Student: The target is a KTSC domain-containing protein from an unclassified Curtobacterium: MRRVPVQGGNLVSVGYDEQESALEVEFVGGAVRLYFEVPQSVFEGFVAAQDAGANVGLYFDVRVNRGGYRYLEI

The starting nanobody, numbered sequentially, is: EVQLVESGGGLVQAGGSLRLFCAASGFTFSNYLYAWLRQAPGKRREWVATILPSGRTYYADSVKDRFTISRDNAKNTVSLQMNSLKPEDTAIYFCARADLYERNGYWGQEQYWGQGTQVTVSS

Modelled complex:
């Protein structure tokens, strides 16, 4: 699983399993969500936003929270 | 009331097999995501496997090719077939249900857990 640390939007890190198309998101406070059927482009957008110093929390809200992906909180 | 009851746990030798069952009641079974999670003493709860309403399955790397999650919509059950068991598979196994809902254009989820069933794998 590829994992990157992130800042913003109450997020700590984001990981992606390319073989399963699963996105793992760690939040401040220790909660973890595993999102299913997430395109790799969504994860690459996290990497791009973090690398550019952009608002990662807004990115998460728009592409993931509003994306309708089913998830499990671990 | 949503109710999830796990069963099928027990003591088994390394290399052996067990099949866990999760009986679901209270609502239409087929519309929800179901998952197995596990927690060993002193460790964080760990994701094991997920089955979507579509029937598509996902597995943690540590159990891939050894465990199989399945659902039987007619019987309102979710199963976990566990083969080639190892001592590190020892844990309480929980069945979970996650309900996707939409409110004002935002998607959220509500999640429910069973009480768990103990699996112990001896060397």

Tutor: All structures and binding changes here are computational predictions, not measurements.

Student: What does W107Y do in the binder's CDR3?

Tutor: W107 rests against the target's R66 and G68. Tyrosine outperforms it in silico and joins the running best. It keeps both contacts and adds G67, so the smaller ring may fit this glycine-rich turn more closely.

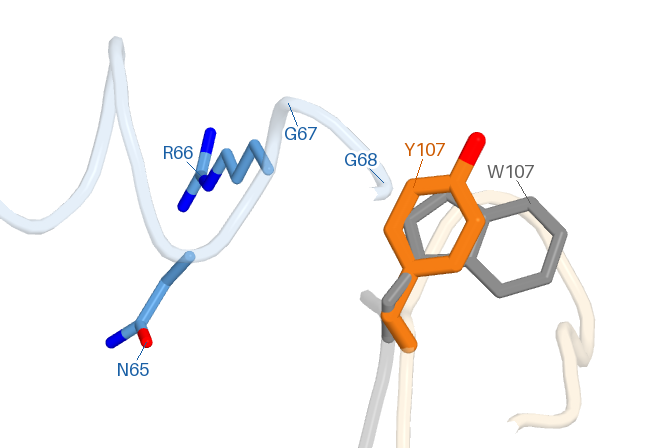
W107Y, with the old side chain in gray, the new in orange, and target residues N65, R66, G67 and G68 in blue. Here and below, any dashes link polar atoms that lie close in one sampled model; the discussion ignores those that don't recur across predictions.

Student: And Y58F, in CDR2?

Tutor: Y58 lies against the target's E20 and F36. The substitution is predicted to be advantageous and is kept. F58 also reaches target E37, as does the binder's R56; losing the hydroxyl perhaps lets this stretch settle closer.

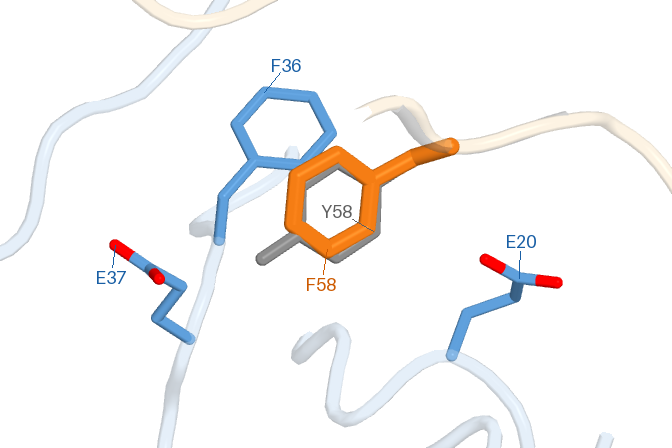
Y58F beside target residues E20, F36 and E37.

Student: What about T50L, P53Y and R56S in CDR2, with Q109I in CDR3?

Tutor: The original residues meet target F36, R70, E37 and Y71 respectively, R56 through a salt bridge. This variant ranks far lower, and its placement is unreliable. Larger side chains at 50 and 53 might crowd the interface, but no single substitution can be blamed.

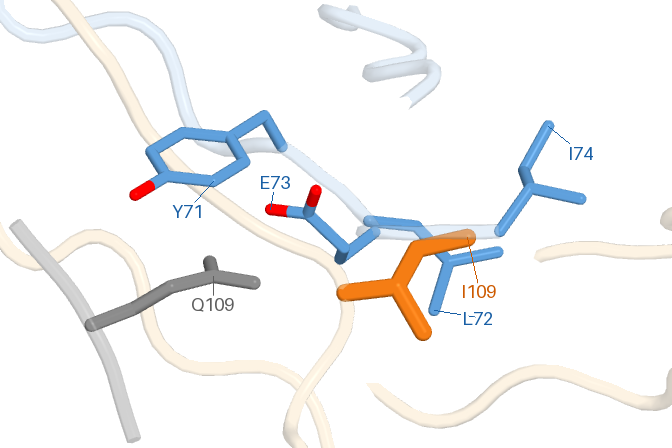
Q109I laid onto the earlier pose, near target residues Y71 to I74.

Student: How does Q111K fare, in CDR3?

Tutor: Q111 lies along target E73 and hydrogen-bonds to its backbone. Lysine is predicted to be severely damaging. It finds no lasting contact, and the binder's framework L37 loses target L72 and I74, suggesting that glutamine helps hold this strand against the nanobody.

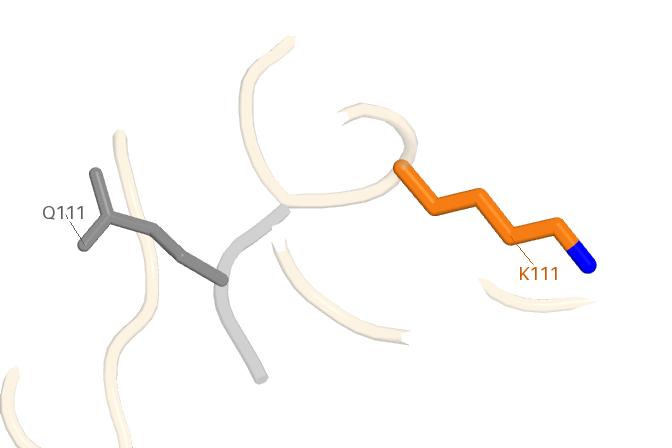
Q111K, with the earlier binder laid onto the new pose.

Student: And Q111R?

Tutor: Replacing the same glutamine at target E73, arginine underperforms badly in silico. It retains the backbone bond, and binder L52 and L100 gain contacts, yet L37 again loses target L72 and I74. The bond alone seems insufficient without the neighboring packing.

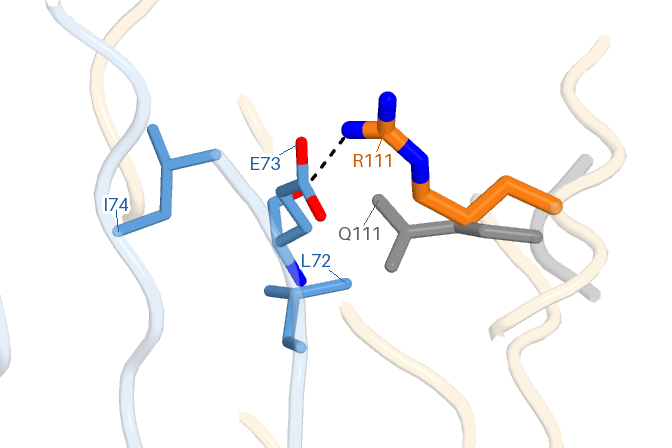
Q111R beside target residues L72, E73 and I74.

Student: What happens with R56T and F58K in CDR2, plus L100Q and Q109N in CDR3?

Tutor: R56 pairs with target E37, F58 touches target E20, F36 and E37, and L100 and Q109 lean on target R70 and Y71 respectively. The combination ranks higher and becomes the running best. T56 gives up the salt bridge, but hydrogen bonds form to the target's backbone: K58 to E20, Q100 to G68 and Y69, and N109 to Y71. The backbone of binder Y59 also bonds to E20. Together these plausibly explain the gain, though this round isolates none of them.

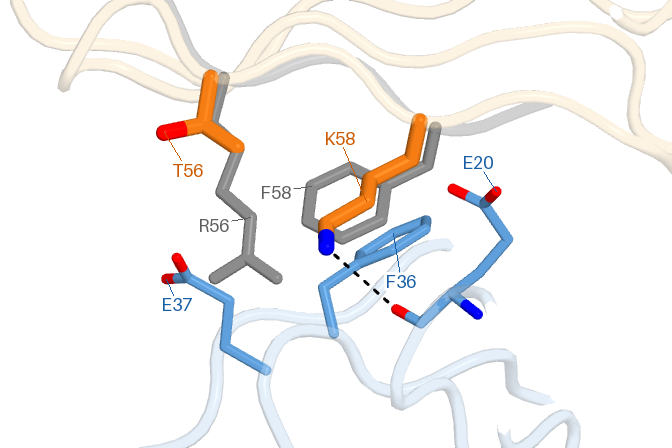
F58K and R56T beside target residues E20, F36 and E37.

Student: What of P53L and K58Y in CDR2, with Q100L and G108R in CDR3?

Tutor: P53 touches target R70, K58 and Q100 make those backbone bonds, and G108 grazes target Y71. The result is a much poorer predicted binder. L100 spreads across target G68 to Y71 and binder D99 gains a salt bridge to R70, but the hydrogen bonds from 58, 59 and 100 vanish, and R108 has no stable partner. The added contacts probably cannot replace those bonds, although individual effects are unresolved.

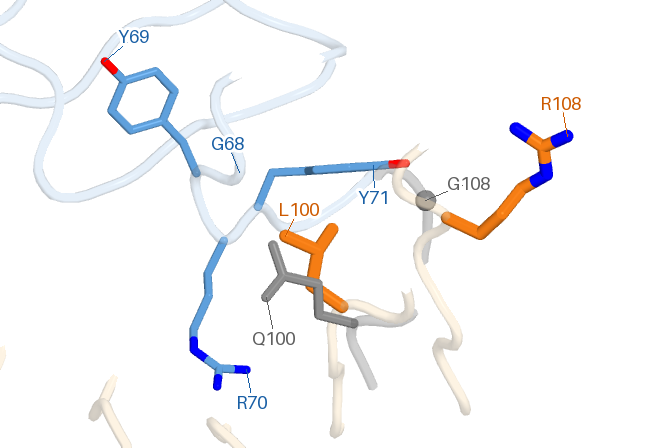
Q100L and G108R beside target residues G68 to Y71.

Student: What does Y106F do in CDR3?

Tutor: Y106 sits against the target's D61 and R66, hydrogen-bonding to that aspartate. Removing its hydroxyl is predicted to be highly damaging. F106 only brushes R66, while binder Y107 loses R66 and framework W47 loses target L72. The hydroxyl likely anchors the loop to the target's helix.

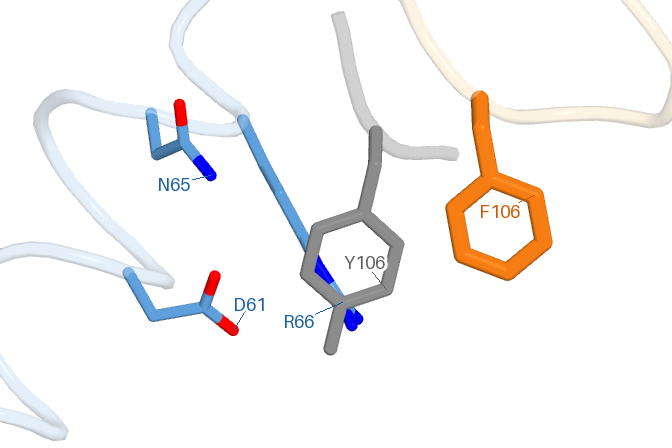
Y106F beside target residues D61, N65 and R66.

Student: How about Q111H?

Tutor: Q111 still bonds to the backbone of target E73. With histidine, the design ranks far lower. The ring keeps that bond and adds target Y71 and L72, but binder L37 loses target I74, and L52 loses target F36. Each replacement at 111 breaks the I74 contact, so glutamine may best preserve the surrounding fit.

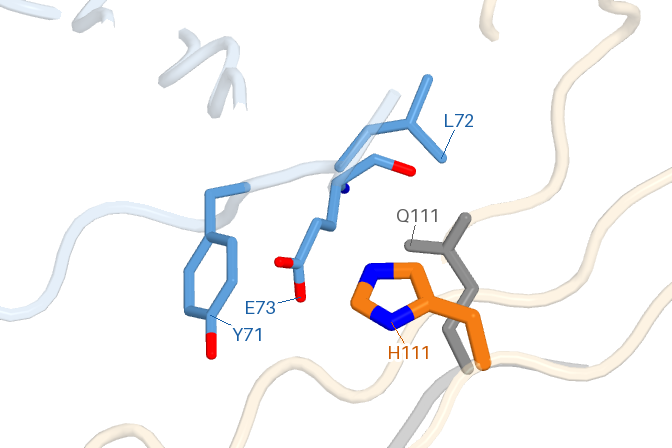
Q111H beside target residues Y71, L72 and E73.

Student: And T50V in CDR2, with Y106P, G108M and N109S in CDR3?

Tutor: T50 touches target F36, Y106 holds target D61 and R66, G108 skims target Y71, and N109 bonds to its backbone. This set underperforms heavily in silico. V50 and S109 keep their packing, but P106 and M108 make no consistent contact, and the bonds from 100 and 109 disappear. Losing Y106 is a plausible contributor, given Y106F.

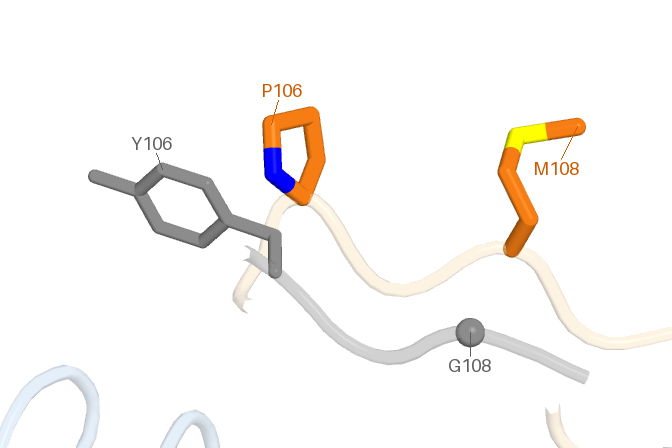
Y106P and G108M, with the earlier binder laid onto the new pose.

Student: What if T56R restores the CDR2 arginine?

Tutor: T56 hardly reaches target E37. Arginine is predicted to be tolerated, with no clear gain, so threonine stays. The salt bridge returns and binder Q100 bonds to target R70, but Q100 loses target Y69 and P53 loses R70. These changes may cancel out.

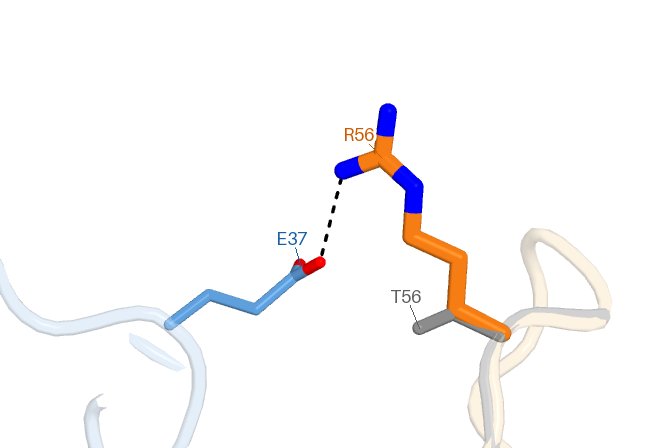
T56R beside target residue E37.

Student: What about N31Y, in CDR1?

Tutor: N31 has only glancing contact with target R70. Tyrosine makes a poorer predicted binder. It is just as peripheral, and the contacts do not explain the drop.

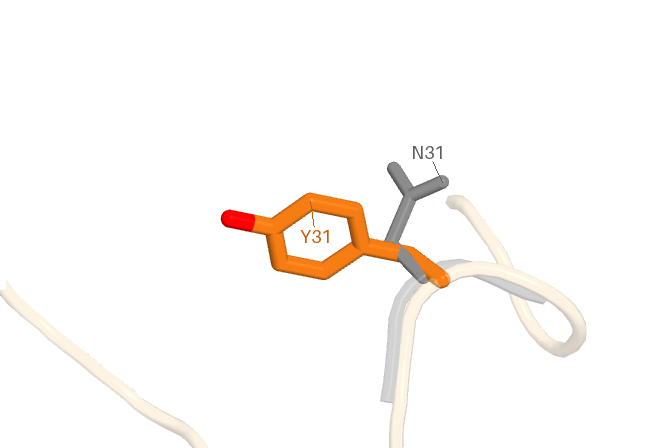
A close-up of N31Y.

Student: How do L52Y in CDR2 and A98W, Y106R and Q111R in CDR3 fare together?

Tutor: L52 covers target F36 and E37, A98 grazes target Y71, and Y106 and Q111 bond to target D61 and E73. The variant ranks far below the running best, with no dependable binding arrangement. Q111R is already damaging alone in the predictions, and losing Y106 probably adds to that.

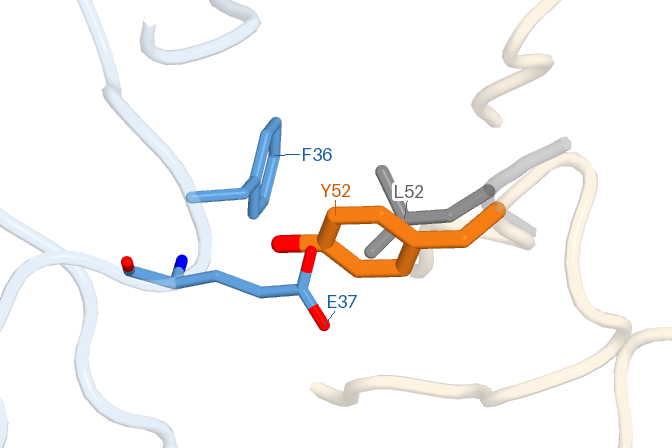
L52Y laid onto the earlier pose, near target residues F36 and E37.

Student: And G105W, in CDR3?

Tutor: G105 only skims target R66. Tryptophan is predicted to be strongly damaging. It finds no steady partner, binder Q100 loses its bond to target Y69, and framework R44 comes near the like-charged target R3. The bulk may distort the loop and shift the binder.

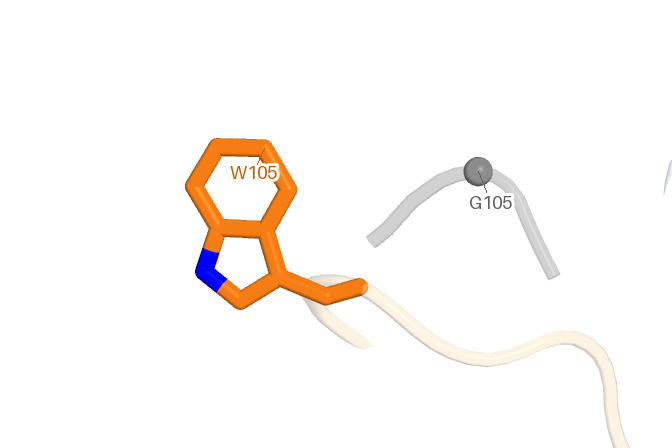
G105W, with the earlier binder laid onto the new pose.

Student: What comes of L52N and T56S in CDR2, with G105Y and Y106A in CDR3?

Tutor: L52 rests on target F36 and E37, and Y106 on target D61 and R66; T56 and G105 lightly touch E37 and R66. This round gives a far poorer predicted binder whose position is uncertain. Lost hydrophobic packing and a disturbed CDR3 could both contribute.

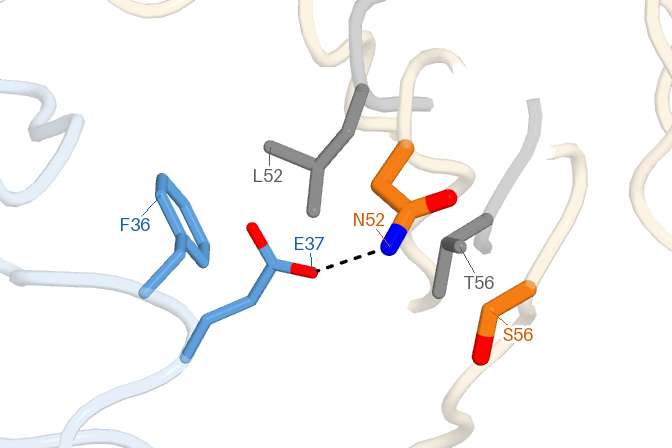
L52N and T56S with target residues F36 and E37.

Student: What does G105E do?

Tutor: This replaces the glycine at the edge of target R66, and it underperforms in silico. Glutamate forms no salt bridge with R66, while binder Y59 and Q100 lose bonds to target E20 and G68. As with tryptophan, the loop may need glycine's small size or backbone freedom.

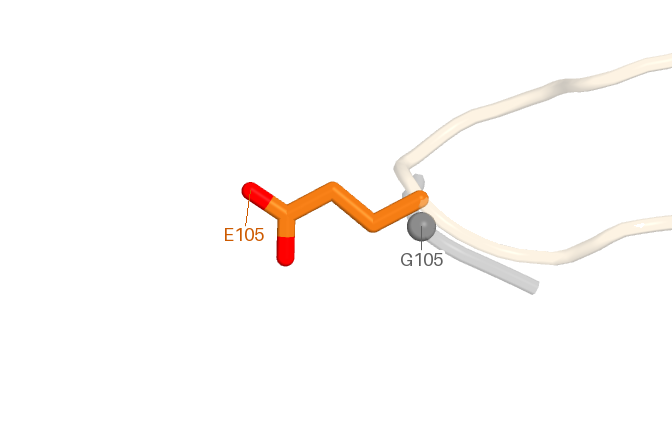
A close-up of G105E.

Student: How about K58A, in CDR2?

Tutor: K58 touches target E20 and F36 and bonds to the E20 backbone. Alanine ranks about level, so lysine stays. A58 keeps only F36, but binder L33 and L52 gain target R70, and S54 bonds to target E37, perhaps compensating. Lysine's own bond therefore looks dispensable.

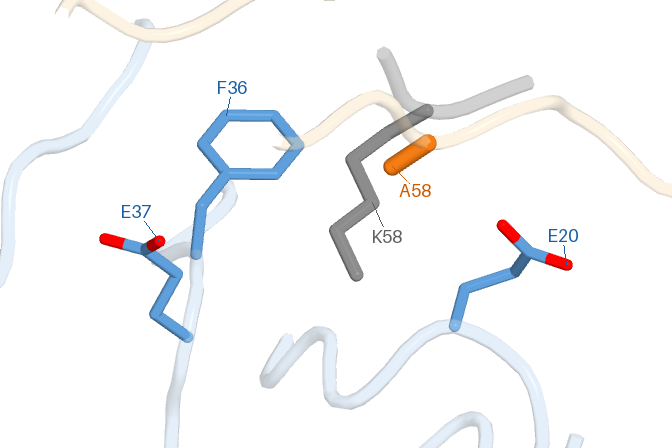
K58A beside target residues E20, F36 and E37.

Student: And T56K?

Tutor: T56 sits at the fringe of target E37. Lysine is predicted to be tolerated, leaving the running best unchanged. It forms a salt bridge with E37, while binder Y59 loses its bond to target E20. As with arginine, charge pairing here seems to bring no net benefit.

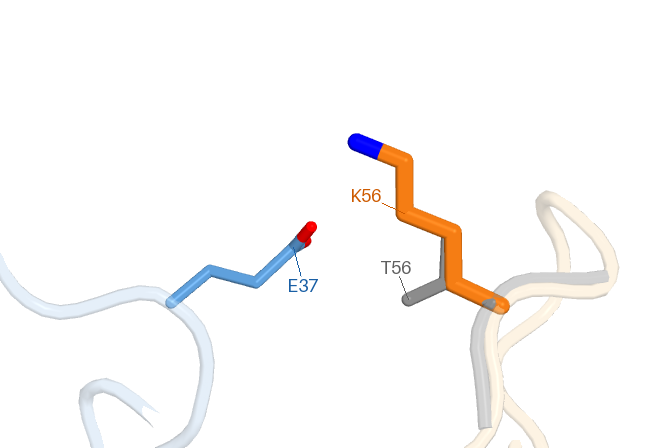
T56K beside target residue E37.

Student: Which design ranks highest overall?

Tutor: The one carrying R56T, Y58K, L100Q, W107Y and Q109N, a far better predicted binder than the start, with a confidently modelled interface: EVQLVESGGGLVQAGGSLRLFCAASGFTFSNYLYAWLRQAPGKRREWVATILPSGTTKYADSVKDRFTISRDNAKNTVSLQMNSLKPEDTAIYFCARADQYERNGYYGNEQYWGQGTQVTVSS

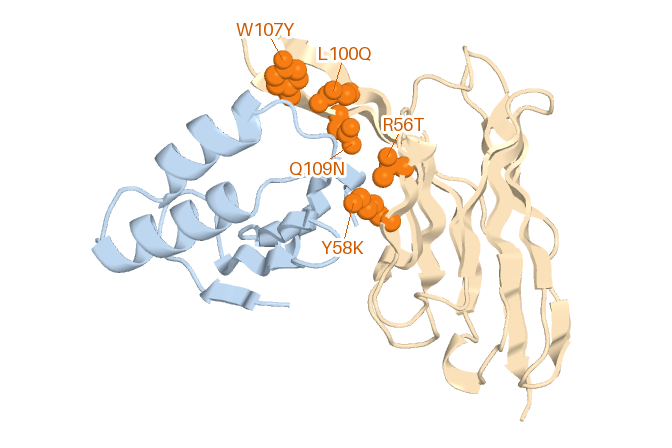
The final complex, with the target pale blue, the binder pale orange, and side chains that differ from the start as orange spheres.

Student: So what does this target want from a binder?

Tutor: The predictions favor hydrogen bonds around a hydrophobic patch. Binder L33, A35, L37, W47, T50 and L52 cover target L34, F36, L72 and I74, though none is varied alone. In CDR3, the clearest preferences are tyrosine at 106, for its bond to target D61, and glutamine at 111, along the backbone of target E73. Tyrosine is favored over tryptophan at 107. Amides at 100 and 109 reach the target's backbone, but their support comes from combined substitutions.

Positions 56 and 58 are more permissive, and neither appears to need a positive charge. The predictions argue against removing the hydroxyl at 106, putting lysine, arginine or histidine at 111, placing tyrosine at 31, or exchanging G105 for a bulky or acidic residue.